# A nanobody against AlkB

Our target is the bacterial alpha-ketoglutarate-dependent dioxygenase AlkB: MLGRLDLPDADVRLQPAWLTAADAAMAFATLHRAIDWENHPVRLFGREHAAPRLSRWFGDAGTAYRYSGIVREPSPWLPPLAALRERLSAELDVEFNSVLANLYRDGRDAMGWHADDEPELGSDPVIASLSLGATRRFVVKHRDGTPRLAVELPAGSLLVMQGRTQANYRHALPRTARPVRPRINLTFRNVATRR

We start from this nanobody: QVQLQESGGGLVQPGGSLRLSCAASGLTFIVYYASWYRQAPGKERELVATTNLVFYSTQYADSVKGRFTISRDNAKNTVSLQMNSLKPEDTAVYYCNLRYFRRYKREDYWGQGTQVTVSS

This is the structural model for those sequences.
Amino acid sequence: MLGRLDLPDADVRLQPAWLTAADAAMAFATLHRAIDWENHPVRLFGREHAAPRLSRWFGDAGTAYRYSGIVREPSPWLPPLAALRERLSAELDVEFNSVLANLYRDGRDAMGWHADDEPELGSDPVIASLSLGATRRFVVKHRDGTPRLAVELPAGSLLVMQGRTQANYRHALPRTARPVRPRINLTFRNVATRR
Amino acid sequence: QVQLQESGGGLVQPGGSLRLSCAASGLTFIVYYASWYRQAPGKERELVATTNLVFYSTQYADSVKGRFTISRDNAKNTVSLQMNSLKPEDTAVYYCNLRYFRRYKREDYWGQGTQVTVSS
Repeated sequence: MLGRLDLPDADVRLQPAWLTAADAAMAFATLHRAIDWENHPVRLFGREHAAPRLSRWFGDAGTAYRYSGIVREPSPWLPPLAALRERLSAELDVEFNSVLANLYRDGRDAMGWHADDEPELGSDPVIASLSLGATRRFVVKHRDGTPRLAVELPAGSLLVMQGRTQANYRHALPRTARPVRPRINLTFRNVATRR
Repeated sequence: QVQLQESGGGLVQPGGSLRLSCAASGLTFIVYYASWYRQAPGKERELVATTNLVFYSTQYADSVKGRFTISRDNAKNTVSLQMNSLKPEDTAVYYCNLRYFRRYKREDYWGQGTQVTVSS
């Protein structure tokens, strides 16, 4: 059951055990091994740096995704990702056609403040975020500064961001000095296809 | 069309064993779960065992844990239930269920059932 978080002018929902613990553990092991992880550099202060995470973009033909200013063609679906896409699309009544997989190797890997507001996502997108592996802290903050919320995302949890969430809020996955094991995040989206 | 054929039921004495099989034909899509259910006379249908066919985890009802084992044979496209240490309480019609997700919808396919009777 997806529970709504207390964030005004947003619709963010969390199901902590969308996958059972056993399914989540097997999904992590399978996908960690099967995905050909990439590092896509980011530009900071005029210099190129390795991104603080690994990633791989998957999707239907014609779904090109812009990330950090670079347009990426998707890799073909892996069967376990396609199965997750079908289940999520059925349960959320959204045709997901892409997934961004992120690997956070340890606490030094992170995702900075951002919104999923790229033009190819359209207005008020539905974003389904499945967490596998280590629990990490996820933070959401209104663009005006308040309100602010932090939530733990354990393995098997599904976070759904919809409604005005991206228009009004930003989110991040902060670094941590605590020793943590790897985390995979799977972020499913409907990306506008090119003509 | 998906068709399910259950087999392996029968009469067995308490403490005995049976192996149920569910053969599927006509599959053209990814099946997410395979499960065995049972229904005793006058009772509701209950889940006995399930396996995730995408990630291969298994789950069992408490009443059968340690006695029953669900498994799959990918080459024969079958799902089996090994039932050991059978008790009279296990007497029921056993049904195979396959669940998949397609076109914004959860779909279930059911077998016709196979009778298991545990009696002296």

The site spans two helical stretches of the target, A22 to T30 and P80 to E91, with loop residues L19, T20 and D93 to E95. Nanobody numbering is simply sequential, and every substitution is on the nanobody. All structures and outcomes here are computed from models of the interface, not measured. Each design is compared with the incumbent, the best so far.

## The helical face

We begin with Y32→T + R103→G. In CDR1, Y32 packs against target A83 and R87, while R103 in CDR3 grazes target E86. The modelled interface deteriorates sharply. G103 makes a backbone hydrogen bond to E86 and binder Y33 gains one to R87, but T32 holds no steady contact. Threonine is probably too short to replace the ring.

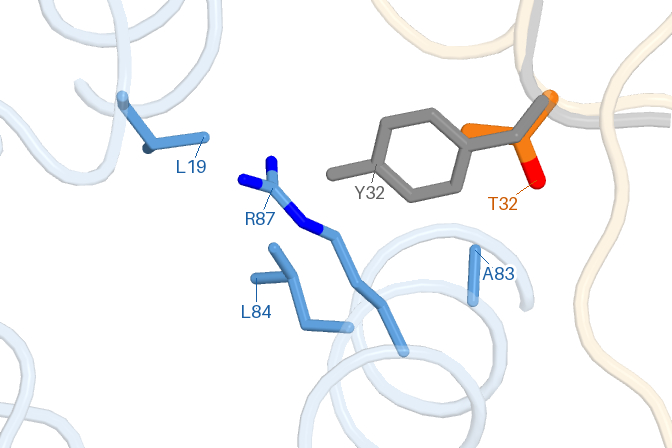
Y32→T near target A83 and R87, with the old side chain gray, the new one orange and target residues blue. The close-ups each come from a single predicted structure, whose polar contacts are dashed; some don't hold up in repeat predictions, and the text doesn't count them.

Next comes I30→L + Y33→R + F55→Y + Y104→W. I30 brushes target A83, and Y33 brushes D23 and R87. F55, in CDR2, lies against target M26, A27, P80 and L84; Y104 covers target S89 and D93 to E95, hydrogen bonding to E95. Predicted affinity falls steeply, and no reliable pose emerges. A hydroxyl may suit F55's nonpolar surroundings poorly, though any of the four could be responsible.

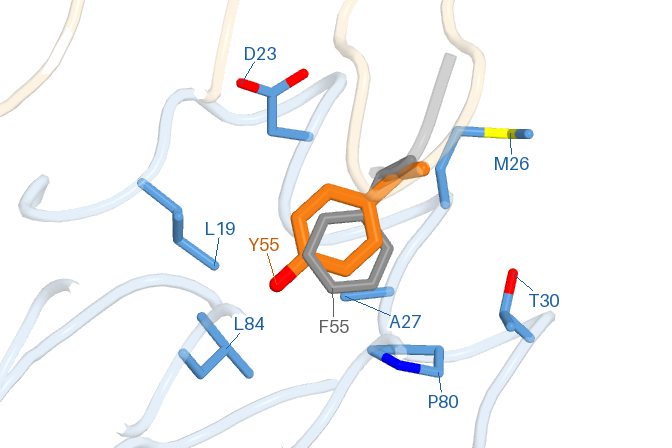
F55→Y among target M26, A27, P80 and L84.

Consider V54→D + R103→A + Y104→I + R106→D. V54 rests on target P80 and A83, Y104 lies along the D93 loop, and the arginines skim target E86 and A90, respectively. The modelled interface is far poorer, with no dependable placement. Removing positive charges and adding negative ones plausibly disfavors this acidic site.

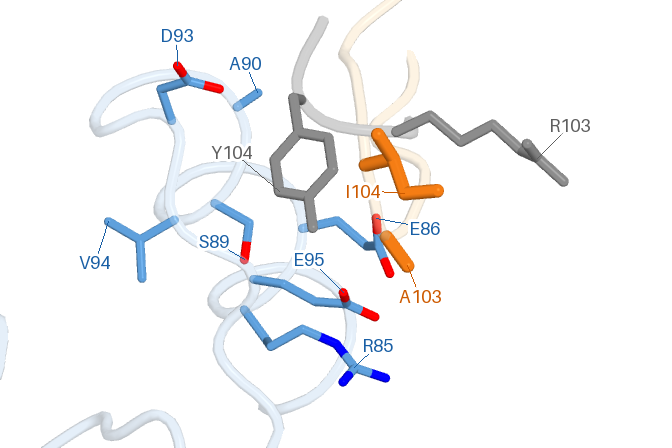
Y104→I + R103→A, laid onto the earlier pose, near target E86, D93 and E95.

F55→I + Y104→F alters the ring beside target M26 and L84 and removes the hydroxyl from the tyrosine bonded to target E95. Predicted affinity decreases greatly, and the pose is uncertain. Side chain shape or the lost polar group could matter.

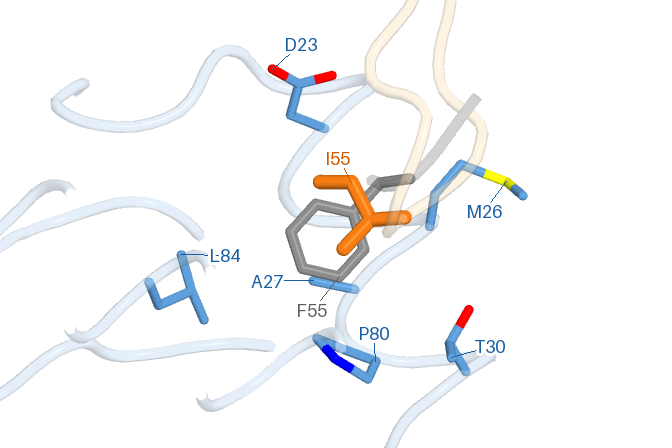
F55→I beside target M26, A27, P80 and L84.

In F55→L + F101→N, F55 again leaves its nonpolar patch, and F101 gives up a ring that packs on target E86, R87 and A90. The interface deteriorates badly in the model, which cannot settle on a pose. Both replacements are smaller, so lost packing is a reasonable suspect.

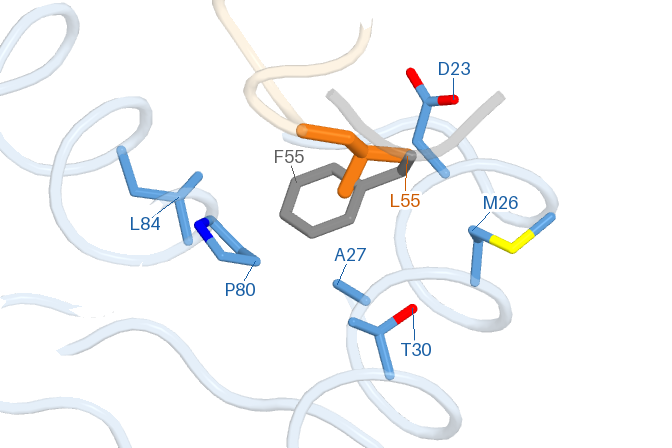
F55→L beside target M26, A27, P80 and L84.

Now take Y32→S + S57→D. Y32 sits on target A83 and R87; S57 touches target A22 and hydrogen bonds to D23. We see a large drop in predicted affinity and no trustworthy pose. Aspartate might repel D23, and serine offers little of the tyrosine's surface.

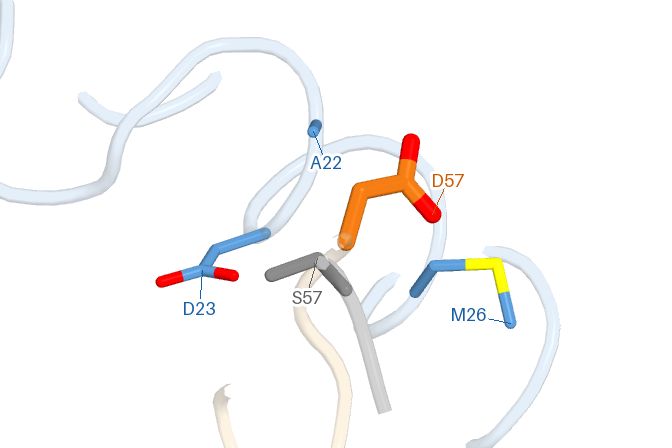
S57→D, laid onto the earlier pose, near target A22, D23 and M26.

## CDR3 and its neighbours

R106→T replaces an arginine that only skims target A90. The modelled interface is essentially unchanged, and the incumbent stays. Threonine skims A90 too, suggesting that this peripheral position needs neither length nor charge.

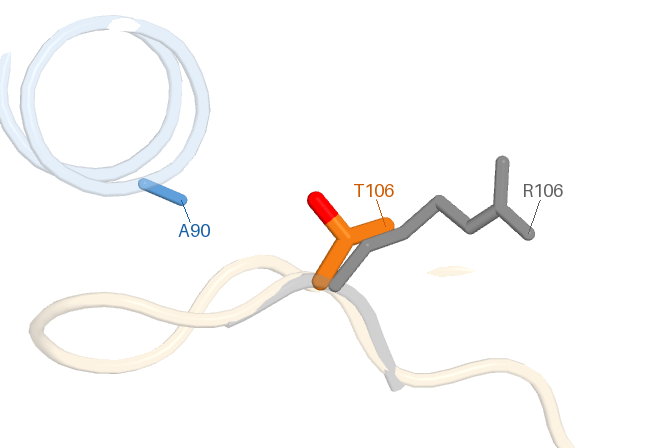
R106→T near target A90.

F101→Y + R103→Q changes the ring on target E86, R87 and A90 and the arginine grazing E86. Predicted affinity holds about level, so neither is adopted. Y101 keeps the same packing, and Q103 makes a backbone hydrogen bond to E86. These polar surroundings seem to accommodate the hydroxyl.

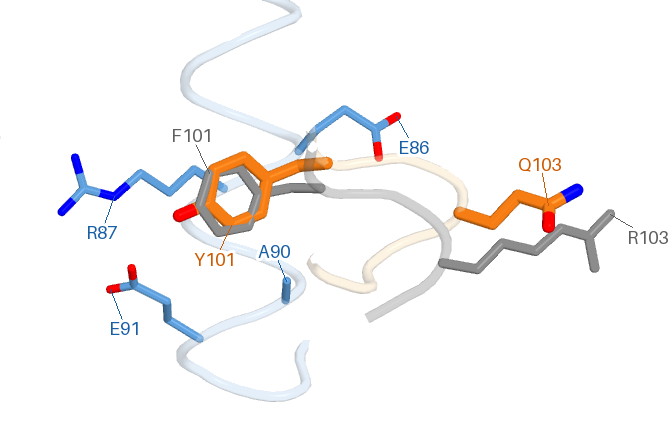
F101→Y + R103→Q near target E86, R87 and A90.

With Y32→N + F101→M + R102→K + Y104→S, we replace the rings on target A83, A90 and the D93 loop, plus an arginine brushing target E86. The modelled interface suffers severely, leaving no credible pose. Losing so much aromatic surface at once is a likely cause.

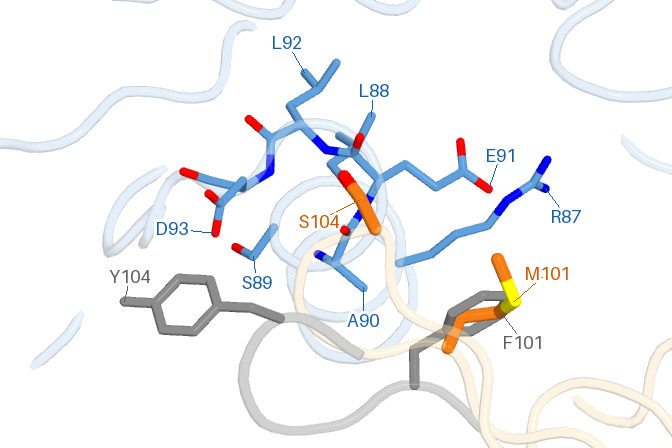
Y104→S + F101→M, laid onto the earlier pose, near target R87, A90 and D93.

Then comes Y32→L + N52→H + R103→M + Y104→W. N52 hydrogen bonds to target D23; the others meet target A83 and R87, E86, and the D93 loop, respectively. Predicted affinity is much lower, and placement is unreliable. Histidine may not reproduce asparagine's bonding geometry, but we cannot separate the four effects.

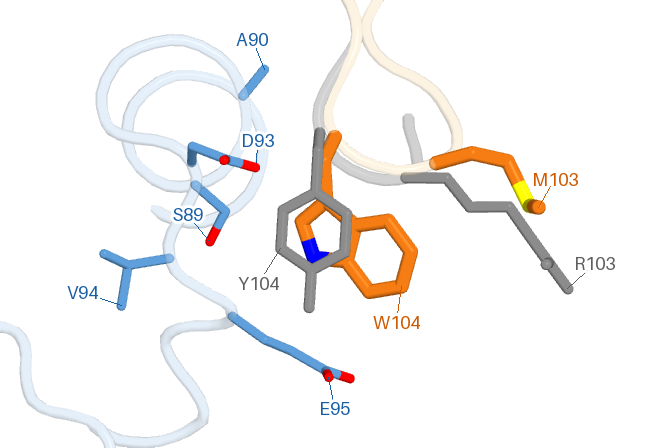
Y104→W + R103→M near target S89, D93, V94 and E95.

Y32→F + F55→L takes the hydroxyl from the ring on target A83 and R87, and the ring from the patch around target M26. The modelled interface deteriorates drastically, without a convincing pose. Both designs containing L55 fare this way, which casts suspicion on it without isolating it.

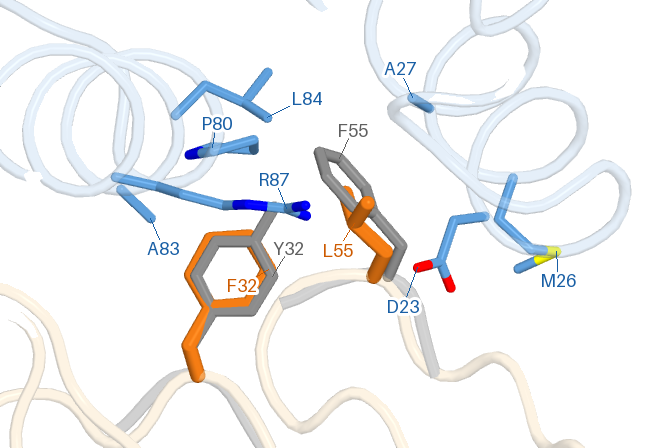
F55→L + Y32→F among target M26, P80, A83, L84 and R87.

Y104→R replaces the tyrosine that lies along target S89 to E95 and hydrogen bonds to E95. Predicted affinity increases, and this becomes the incumbent. R104 loses that hydrogen bond but still packs on S89, V94 and E95, and it forms a salt bridge with target D93. A long, positive side chain apparently suits this acidic loop; the earlier replacements here were all uncharged.

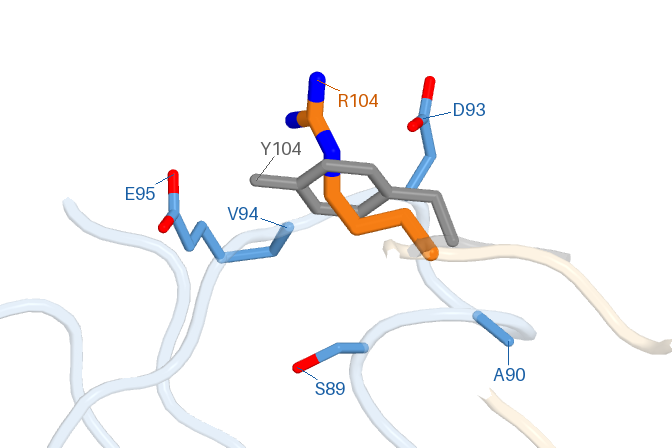
Y104→R beside target S89, D93, V94 and E95.

Keeping R104, we try V54→F + F101→W, enlarging the residues on target P80 and A83 and on target E86, R87 and A90. The modelled interface deteriorates. Yet F54 adds target P79, W101 keeps the same partners, and binder F55 reaches target T30. The contacts do not explain the loss.

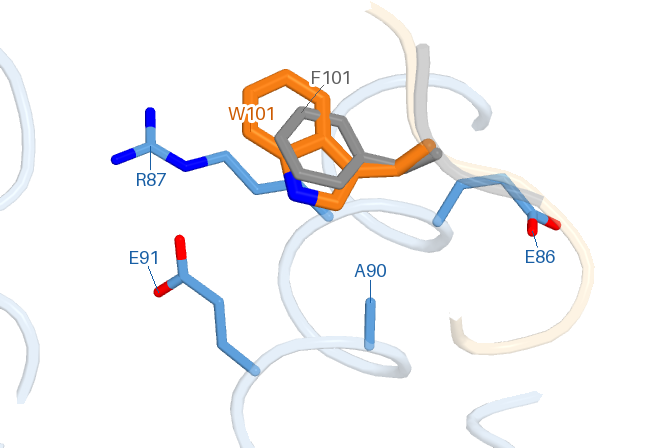
F101→W near target E86, R87 and A90.

## CDR1 and the adjoining loops

I30→P + Y32→F changes an isoleucine that now grazes target P79 and the tyrosine on target A83 and R87. The modelled interface improves, and both substitutions join the incumbent. P30 makes no lasting contact, while F32 extends its packing to target L84. Phenylalanine may fit that nonpolar spot better, or proline may stiffen the loop. Since F32 is tolerated here, L55 looks the likelier culprit in their earlier pairing.

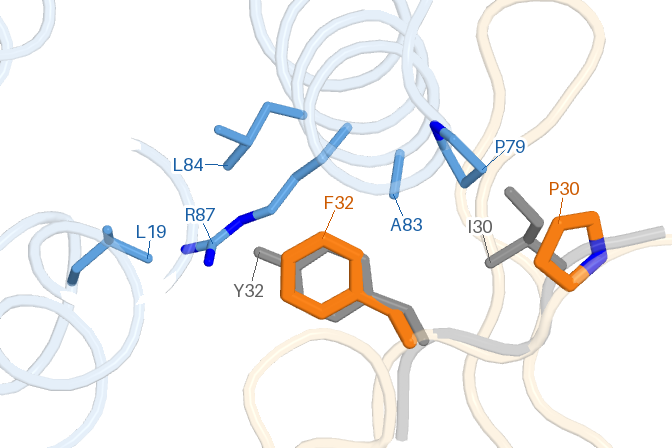
Y32→F + I30→P near target P79, A83, L84 and R87.

Now we have F32→I + Y33→F + S57→E + R102→I. F32 packs on target A83, L84 and R87, and Y33 by now hydrogen bonds to target D23 and R87. S57 also bonds to D23, and R102 grazes target E86. Predicted affinity plunges, and no pose is reliable. Plausible causes include the missing hydroxyl at 33, the lost ring at 32 and another acid beside D23.

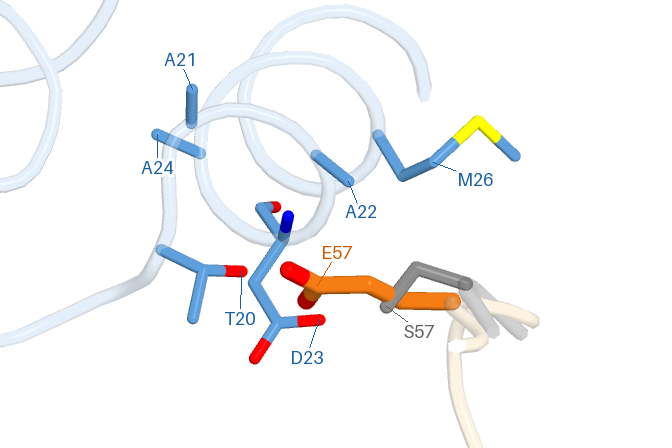
S57→E, laid onto the earlier pose, near target A22, D23 and M26.

Y33→Q changes only the tyrosine bonded to target D23 and R87. Predicted affinity decreases. Q33 finds no steady partner, and binder F32 loses target L84. Glutamine can hydrogen bond, but it probably lacks the reach and rigidity needed here.

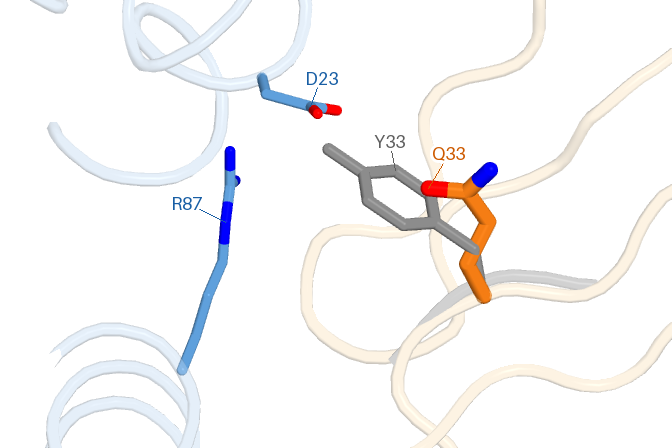
Y33→Q near target D23 and R87.

Consider V54→I + Y56→G + F101→Y + R106→I. V54 rests on target P80 and A83, Y56 has no steady contact, F101 packs on target E86, R87 and A90, and R106 skims A90. The modelled interface improves, giving a new incumbent. I54 and Y101 keep the same partners, G56 still has none, and I106 also brushes target E91. Binder S57 shifts its packing from target D23 to M26. Snugger packing or a freer CDR2 backbone could contribute, but no substitution can be credited alone.

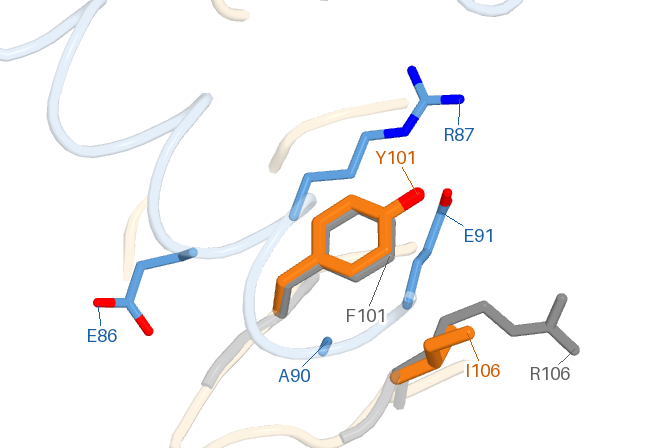
F101→Y + R106→I near target E86, R87, A90 and E91.

## The whole interface

That design is the best overall: QVQLQESGGGLVQPGGSLRLSCAASGLTFPVFYASWYRQAPGKERELVATTNLIFGSTQYADSVKGRFTISRDNAKNTVSLQMNSLKPEDTAVYYCNLRYYRRRKIEDYWGQGTQVTVSS

It carries I30→P + Y32→F + V54→I + Y56→G + F101→Y + Y104→R + R106→I. Its pose is confidently modelled, and its predicted affinity is far above the starting design's.

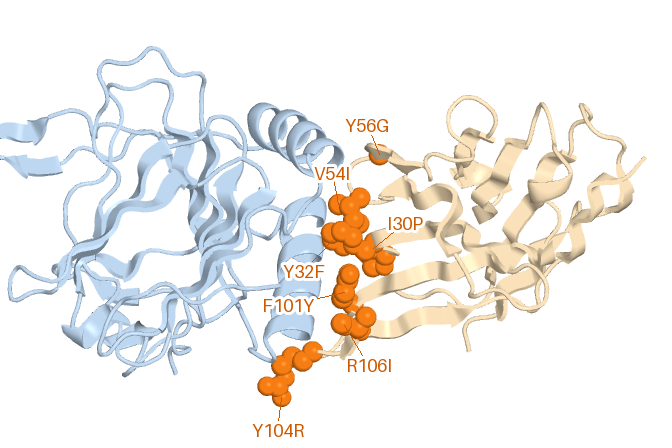
The final complex, with the target pale blue, the binder pale orange and side chains that differ from the start as orange spheres.

The predictions favor nonpolar packing across the helices: F32 on target A83, L84 and R87, a modest aliphatic residue at 54 on target P80 and A83, and F55 against target M26, A27, T30, P80 and L84. At 101, they accept phenylalanine or tyrosine over target E86, R87 and A90.

Around that core, they favor matched polar groups. Binder Y33, N52 and S57 hydrogen bond to target D23, with Y33 also reaching R87, while Q59 rests on target T20. Arginine at 104 pairs with target D93, the one gain traced to a single substitution. Binder positions 103 and 106 appear more forgiving.

The predictions argue against giving up Y33. Less firmly, because these substitutions come in groups, they discourage replacing F55, removing the rings at 32 or 101, enlarging 54 and 101 together, and placing acids at 54 or 57.